Side chains at a nanobody interface with a bacterial nucleotidyl transferase domain

The target is a bacterial polymerase nucleotidyl transferase domain-containing protein: MSEQDRRILDQFTALVRERFQDARIWAFGSRARGNATWESDFDICIVLGQVDQETDRWIRDIAWEVGFENERVITTVVFDFDQFENGPMSESTLVANVLQEGVAS

The starting binder is a nanobody of 121 residues: EVQLVESGGGVVQPGGSLRLSCAASGFPISDDDMYWYRQAAGIERELIASISYNGNTKYVKSVKGRFTISRDNSENTMYLQMNSLRAEDTGLYYCATRIVSPPNYRGYQHWGQGTLVTVSS

Here is the predicted structure of the unmutated complex.
């Protein structure tokens, strides 16, 4: 992961943690692997204590703001802890990729 | 299927104006963030403006105050009003959208084919 992309990830994380101090956040996908192109999205996984529609929209607003300021398209996936650990997605390729090659913030 | 079609490009003198359109199909433009990019010859595409799903707008410094992004949800069309055009605004203009569908393992953008803007004599 590039130093620029790491700074962007940390900026995003700081904003999320103003409201959700215990949020677990990873970059994943091509930017985490270090093989991103300029067309690559900035994939971020967020795990929170509780998630509802208002929280998901709030996260999307941060992604839009931080993304535009840094010339990236930030794409988010949001779980609560139970969904991440035990839900239908817990055995998914997405969660596996986050845990195996994700860059924690 | 998601499609974006840009139009409204042309040749204009410095100081002139153009209005670009981005007609969308396959999704309501009110559901997603929408973007304008431009590409000058020999340069990578650059993001120049965005309108968020809730209607907030942002512009890069080089176009702020001269360009205005807007949308008409009933026509499913986004616009870029370009005023006070300069030679450096010459390029191919693309609209794009960020698709959000669960689960989205890779964020990806859909692009149009572009519309050419030439600002010169």
């Amino acid at each position: 992961m590039s130093e620029q992309d790491r700074r962007i990830l940390d900026q995003f994380t700081a904003l999320v943690r103003e409201r959700f101090q215990d949020a677990r956040i990873w970059a994943f996908g091509s930017r985490a692997r270090g093989n991103a192109t300029w067309e690559s999205d900035f994939d971020i996984c967020i795990v929170l204590g509780q998630v509802d529609q208002e929280t998901d929209r709030w996260i999307r607003d941060i992604a839009w703001e931080v993304g535009f300021e840094n010339e990236r398209v930030i794409t988010t996936v949001v779980f609560d802890f139970d969904q991440f650990e035990n839900g239908p997605m817990s055995e998914s390729t997405l969660v596996a990729n986050v845990l195996q090659e994700g860059v924690a913030s | 299927e998601v499609q974006l079609v840009e139009s409204g490009g042309g040749v204009v003198q410095p100081g002139g104006s153009l209005r670009l359109s981005c007609a969308a199909s396959g999704f309501p433009i009110s559901d997603d963030d929408m973007y304008w990019y431009r590409q000058a010859a020999g340069i990578e595409r650059e993001l120049i403006a965005s309108i968020s799903y809730n209607g907030n707008t942002k512009y890069v410094k080089s176009v702020k105050g001269r360009f205005t992004i807007s949308r008409d949800n009933s026509e499913n069309t986004m616009y870029l009003q370009m005023n006070s055009l300069r030679a450096e605004d010459t390029g191919l203009y693309y609209c794009a959208t960020r698709i959000v569908s669960p689960p989205n393992y890779r964020g990806y953008q859909h692009w149009g084919q572009g519309t050419l803007v030439t600002v010169s004599s």

The site spans a target helix carrying R60, D61, W64, E65 and F68, a strand running from V73 to F79, and nearby residues such as W38 and D41. At the start, the nanobody's CDR2 loop gathers around target W64, its framework meets target F68 and W38, and CDR3 reaches the strand. Numbering is sequential along each chain and follows no antibody scheme. Every structure and every effect on binding here is computed rather than measured. Each mutant is built on and compared with the working design, the best sequence so far.

The predicted affinity conferred by Y105F, in CDR3, about equals that of the starting design. The tyrosine has no stable partner, whereas phenylalanine, lacking the hydroxyl, lies against target V51, D52 and D56. These new contacts bring no evident benefit, and Y105 stays.

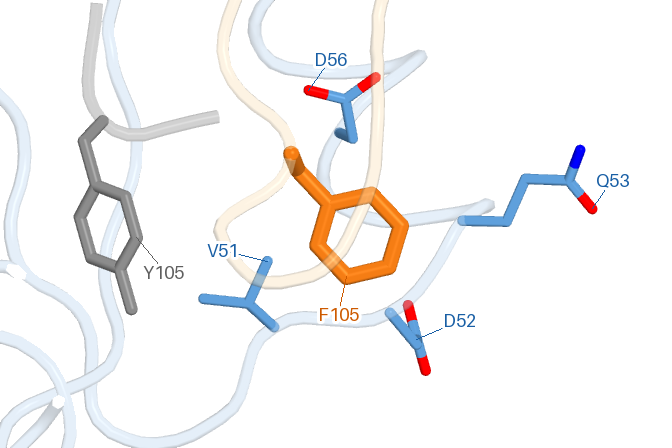
Y105F near target V51, D52 and D56, with the old binder overlaid on the new pose, the old side chain gray, the new one orange and target residues blue. The close-ups each come from a single predicted structure, whose polar contacts are dashed; the text follows the consensus of the predictions, so the two can differ.

Introducing P103L+N104S+G107D into CDR3 keeps the modelled affinity about level. Position 103 makes no lasting contact with either side chain, and serine 104, like the asparagine, only grazes the target. Aspartate 107 rests on target T75, which the glycine merely brushed, but the set offers no net advantage and is dropped.

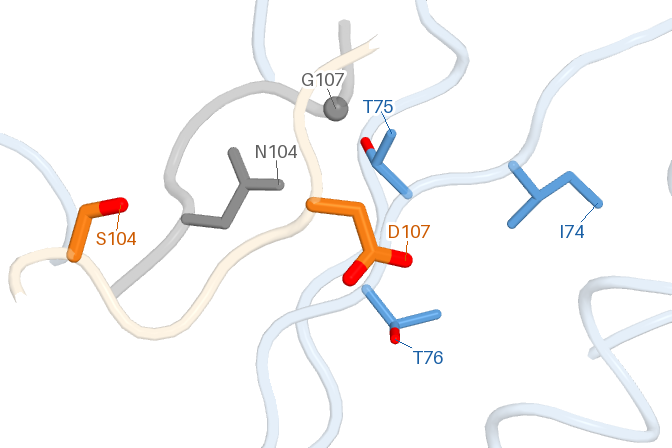
N104S and G107D beside target I74, T75 and T76, with the old binder overlaid on the new pose.

V100Y, also in CDR3, is predicted to strengthen binding. Valine scarcely reaches target R60, while tyrosine lies against it, and binder R98 gains a salt bridge to target D41. An aromatic ring offers a broad face to an arginine side chain, which may account for the gain. This mutant becomes the working design.

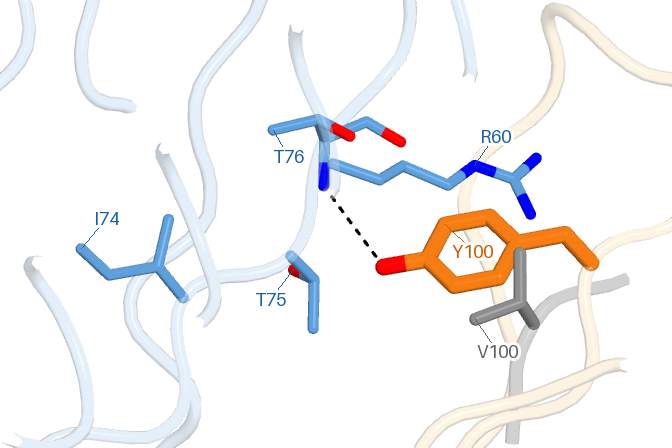
V100Y with target R60, I74, T75 and T76.

The computed affinity conferred by P103K trails that of the working design. Neither proline nor lysine holds a steady contact from this CDR3 position, and binder Y53 and Y105 actually gain contacts with target R60 and V77, respectively. The contacts do not explain the loss, though proline's rigidity may help shape the loop. P103 stays.

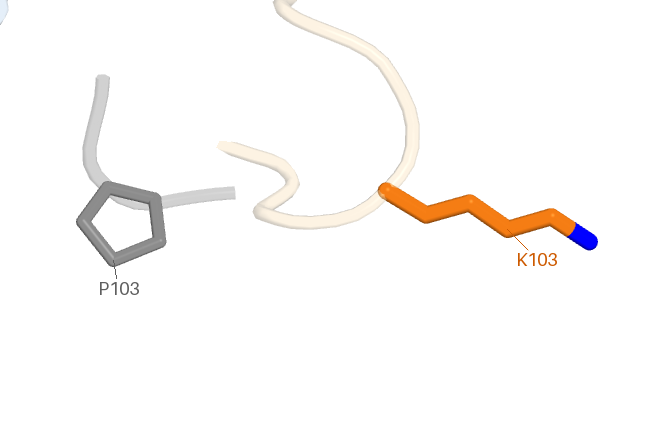
P103K, with the old binder overlaid on the new pose and no target residue near enough to draw.

Introducing K58T+R98L+P103A lowers the predicted affinity sharply. In the working design, CDR2 residue K58 lies across target W64, E65 and F68 and pairs with E69, while CDR3 residue R98 pairs with target D41. The mutant gives up both positive charges along with the proline, and it cannot be placed reliably on the target. No single change can be blamed, and none is kept.

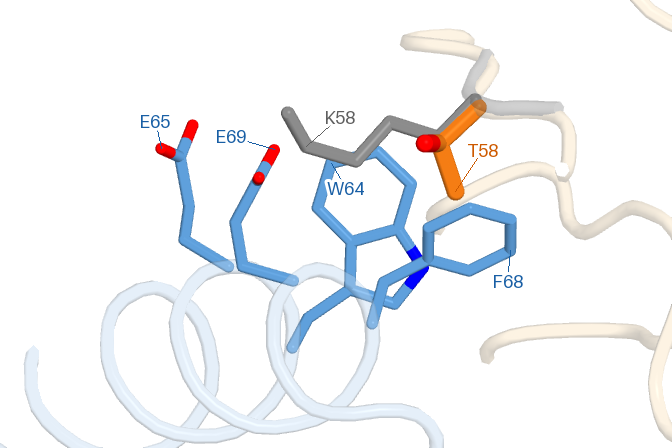
K58T near target W64, E65, F68 and E69, with the mutant overlaid on the earlier design's pose.

Y35L, in CDR1, is expected to weaken binding. Tyrosine touches both target W64 on the helix and target V73 on the strand, whereas leucine keeps hold of neither. The shorter side chain probably cannot span the gap between them, so Y35 remains.

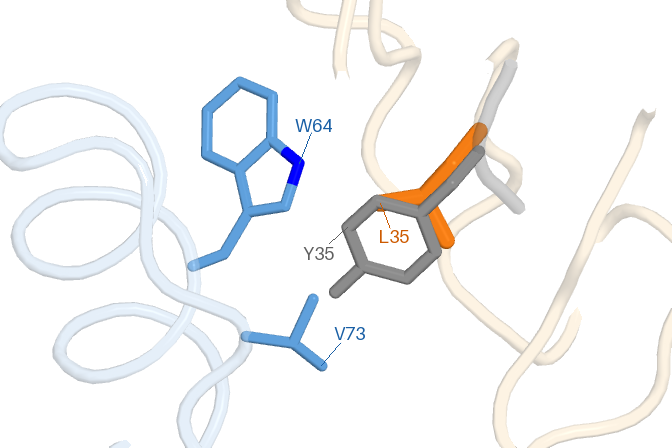
Y35L with target W64 and V73.

With R98K+N104S+Y105A in CDR3, the modelled affinity falls below that of the working design. Lysine lies along target V73 and T75 and hydrogen-bonds to the I74 backbone, but lacks arginine's salt bridge to target D41. The smaller residues at 104 and 105 shed some already faint contacts. Binder N54 gains a hydrogen bond to target D61 and binder Q109 meets target V73, evidently without making up the difference. The set is discarded.

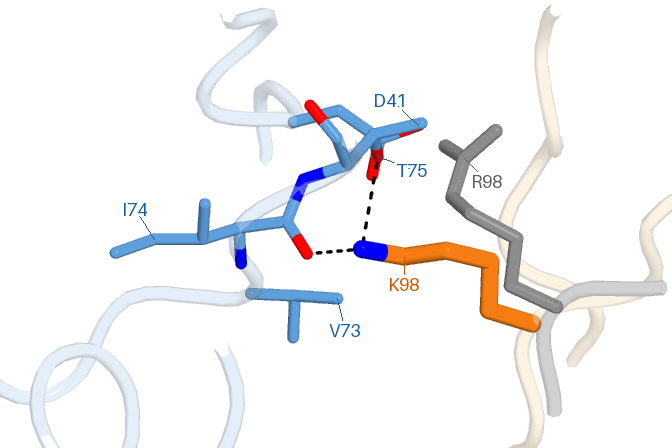
R98K with target D41, V73, I74 and T75.

Introducing R98V alone raises the predicted affinity. Valine gives up the salt bridge to target D41 but still sits against target T75, and binder Q109 gains contact with target V73. A compact side chain may fit against this strand better than a long, charged one, since a salt bridge does not always repay the cost of stripping water from its charges. V98 joins Y100 in the working design.

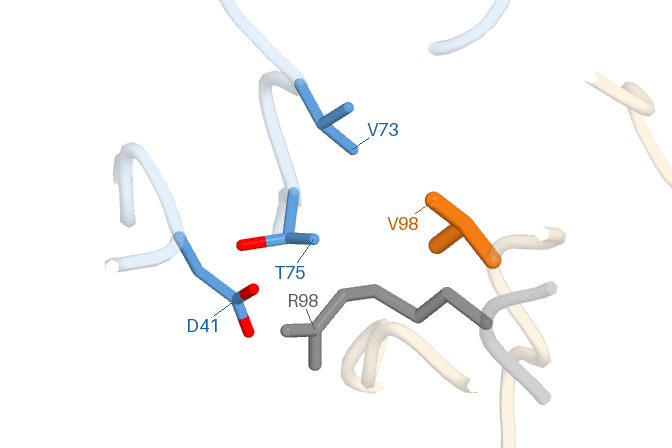
R98V with target D41, V73 and T75.

N104V leaves computed binding essentially unchanged. This CDR3 asparagine hydrogen-bonds to target Q83 and the V78 backbone and touches F79, while valine makes nonpolar contacts with target V77, F79 and M89. The exchange of polar bonds for hydrophobic contact appears roughly even, and N104 stays.

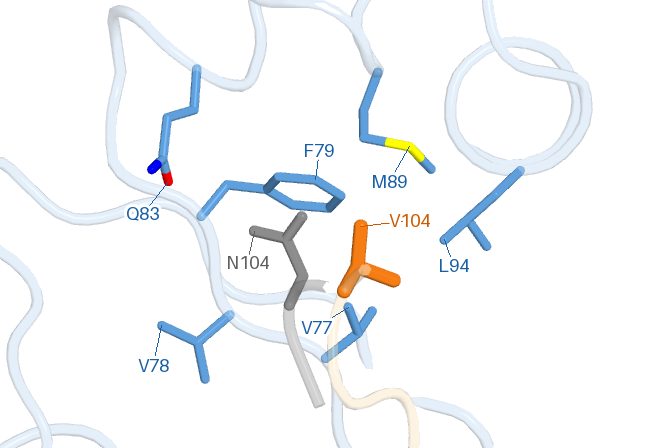
N104V with target V77, V78, F79, Q83 and M89.

The predicted affinity conferred by S52N+N56R+Y108M exceeds that of the working design. In CDR2, positions 52 and 56 both remain against target W64, and the arginine adds a salt bridge to target E65. CDR3 position 108 only skims target D41 and T75, before and after. The new charge pair is a plausible contributor, although no mutant isolates it. All three changes are carried forward.

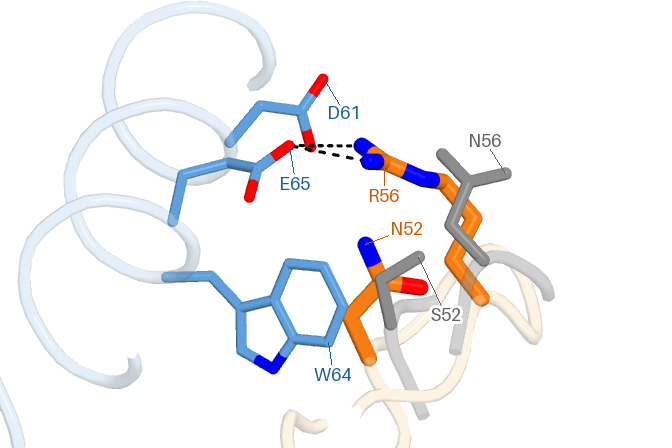
N56R and S52N with target D61, W64 and E65.

Introducing T57M+Y59F+V98Y lowers the modelled affinity. The CDR2 positions 57 and 59 stay at the fringe of the interface. Tyrosine 98 spreads over target D41, V73 and T75 and hydrogen-bonds to D41, and binder D32 gains a salt bridge to target R60. However, binder Q109 loses its contact with target V73, and binder K58 no longer lies against target E65. The large ring may crowd its neighbours, but the accompanying changes leave that uncertain. The working design stands.

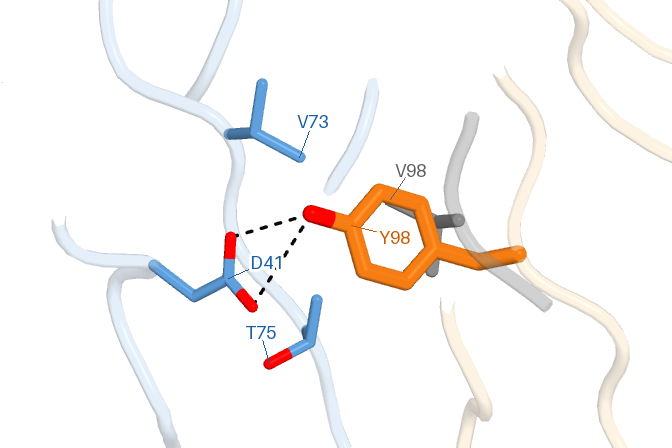
V98Y with target D41, V73 and T75.

D33L, in CDR1, is predicted to weaken binding. Both aspartate and leucine rest against target W64, and binder N104 gains a contact with target M89, so the contacts leave the loss unexplained. Sitting next to a tryptophan does not guarantee that a position prefers a hydrophobic residue. D33 is retained.

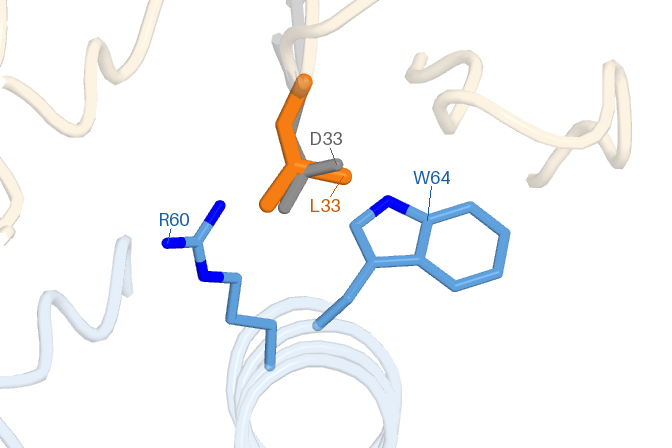
D33L with target R60 and W64.

The expected affinity with T57V roughly matches that of the working design. Threonine and valine have similar shapes, and either one only brushes target W64 from this CDR2 position. The hydroxyl seems to matter little, and the change is not adopted.

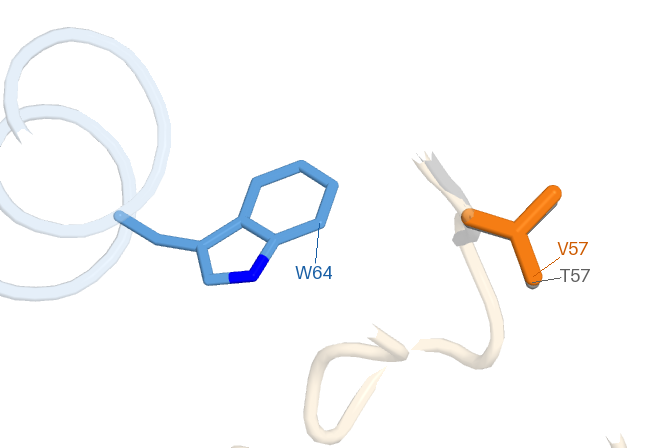
T57V beside target W64.

Introducing I51L+T57A+R106Y lowers the computed affinity. The CDR2 positions 51 and 57 remain marginal to target W64. In CDR3, R106 lies against target F28, V77 and L94 and forms a salt bridge with target D43, whereas tyrosine preserves only the nonpolar contacts. Losing the charge pair is a likely cause, though the CDR2 changes may contribute. None of these is kept.

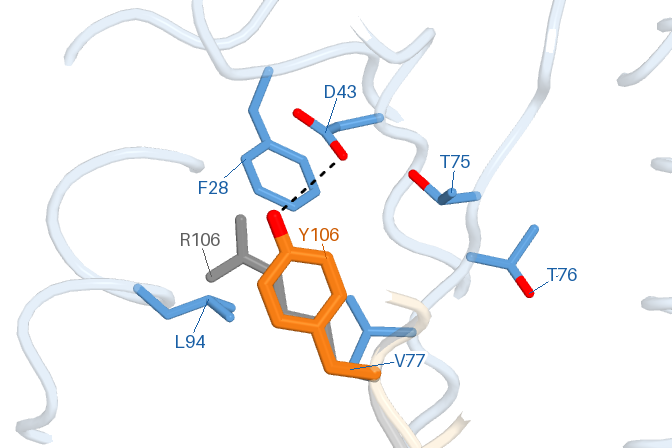
R106Y with target F28, D43, V77 and L94.

N52G+N54L+R106W greatly weakens predicted binding. Tryptophan 106 also covers target F28, V77 and L94 without pairing with D43. In CDR2, glycine 52 nearly loses touch with target W64, and position 54 stays peripheral to target D61. Binder Y53 loses its hydrogen bond and close contact with D61, which now pairs with binder R56. Disruption in both loops may explain the size of the drop, and the mutant is set aside.

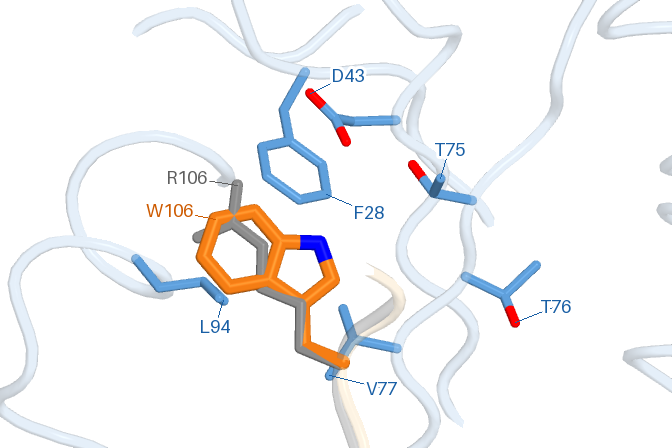
R106W with target F28, D43, V77 and L94.

The modelled affinity conferred by R56Y+Y100W+P103L trails that of the working design. Tyrosine 56 keeps target W64 but cannot form the salt bridge to E65, tryptophan 100 leaves target R60, and leucine 103 loses the contact that proline now makes with target M89. Nearby, binder R106 comes away from target V77 and L94, and binder G107 loses its backbone hydrogen bond to target T76. CDR3 appears less well seated, and a new salt bridge from binder D33 to target R60 does not compensate. The changes are not kept.

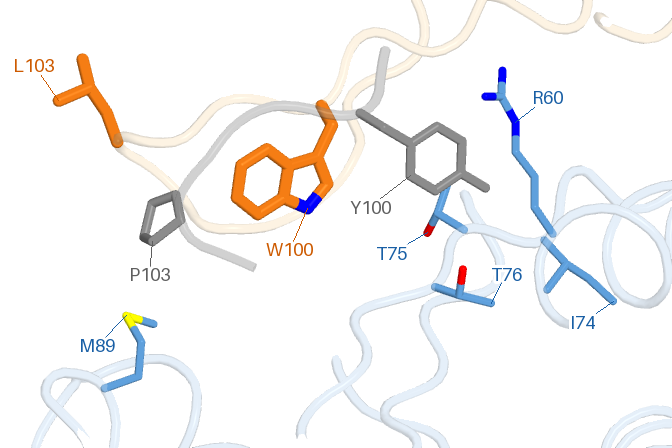
Y100W and P103L with target R60, T76 and M89.

Introducing N104T keeps the predicted affinity about where it is. Threonine trades asparagine's hydrogen bond to the target V78 backbone and its contact with F79 for contacts with target M89 and L94. As with valine, the alternatives seem comparable, so N104 stays.

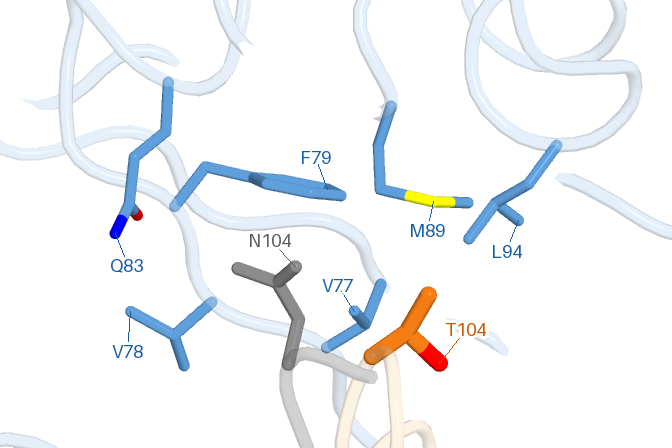
N104T with target V78, F79, M89 and L94.

Q109K, in CDR3, leaves expected binding much the same. Lysine retains glutamine's contacts with target D41 and V73, and adds a salt bridge to D41 and hydrogen bonds involving D41 and the E39 backbone. Competition from water may offset these polar gains. The working design keeps Q109.

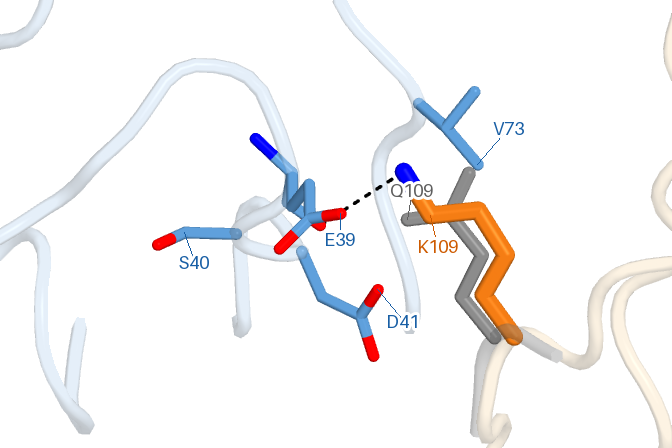
Q109K with target E39, D41 and V73.

The computed affinity conferred by N104F is about equal to that of the working design. Phenylalanine settles against target M89, giving up the hydrogen bond to target V78 and the contact with F79. Position 104 thus tolerates quite different side chains without a clear preference, and the change is not adopted.

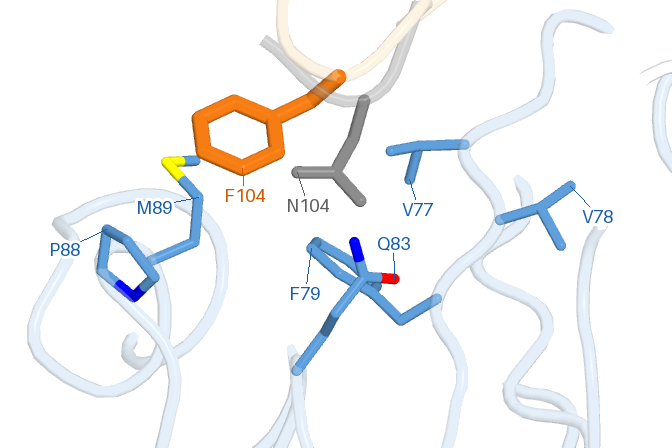
N104F with target V78, F79 and M89.

The best design of the series carries S52N+N56R+R98V+V100Y+Y108M. It is predicted to bind far better than the start, and its interface is modelled with confidence.

Its sequence is: EVQLVESGGGVVQPGGSLRLSCAASGFPISDDDMYWYRQAAGIERELIASINYNGRTKYVKSVKGRFTISRDNSENTMYLQMNSLRAEDTGLYYCATVIYSPPNYRGMQHWGQGTLVTVSS

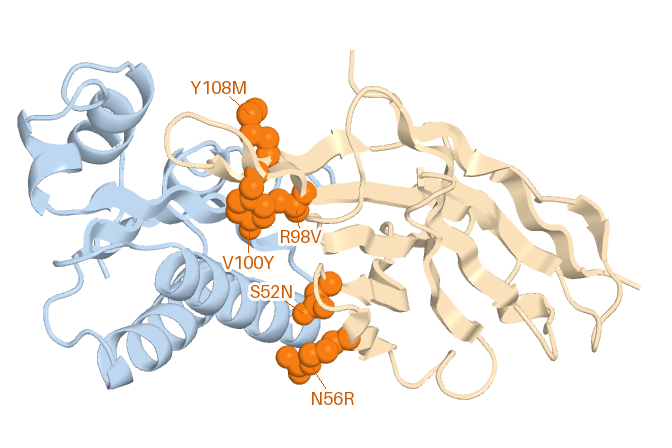
The whole final complex, with the target pale blue, the binder pale orange and the side chains that differ from the start as orange spheres.

On the target helix, the predictions favor a binder that surrounds W64 and answers the neighbouring acids. Binder D33, Y35, S50 and N52 line the tryptophan, and leucine is a poorer choice at either 33 or 35. Long, positive side chains at binder 56 and 58 touch the same ring while reaching target E65 and E69. Binder Y53 hydrogen-bonds to target D61, and a tyrosine at binder 100 covers target R60. From the framework, L47 and V60 meet target F68, and R45 meets target W38.

Along the target strand, the predictions favor a compact valine at binder 98 against target T75, proline at binder 103, a backbone hydrogen bond from binder 107 to target T76, and arginine at binder 106, which serves both a hydrophobic patch and target D43. Binder positions 57, 104, 105 and 109 tolerate the single changes tried but gain nothing evident from them. Combinations that remove the positive charge at 56, 58 or 106, or that put tyrosine at 98 or tryptophan at 100, are predicted to bind less well and are best avoided, although the share of each change remains unresolved.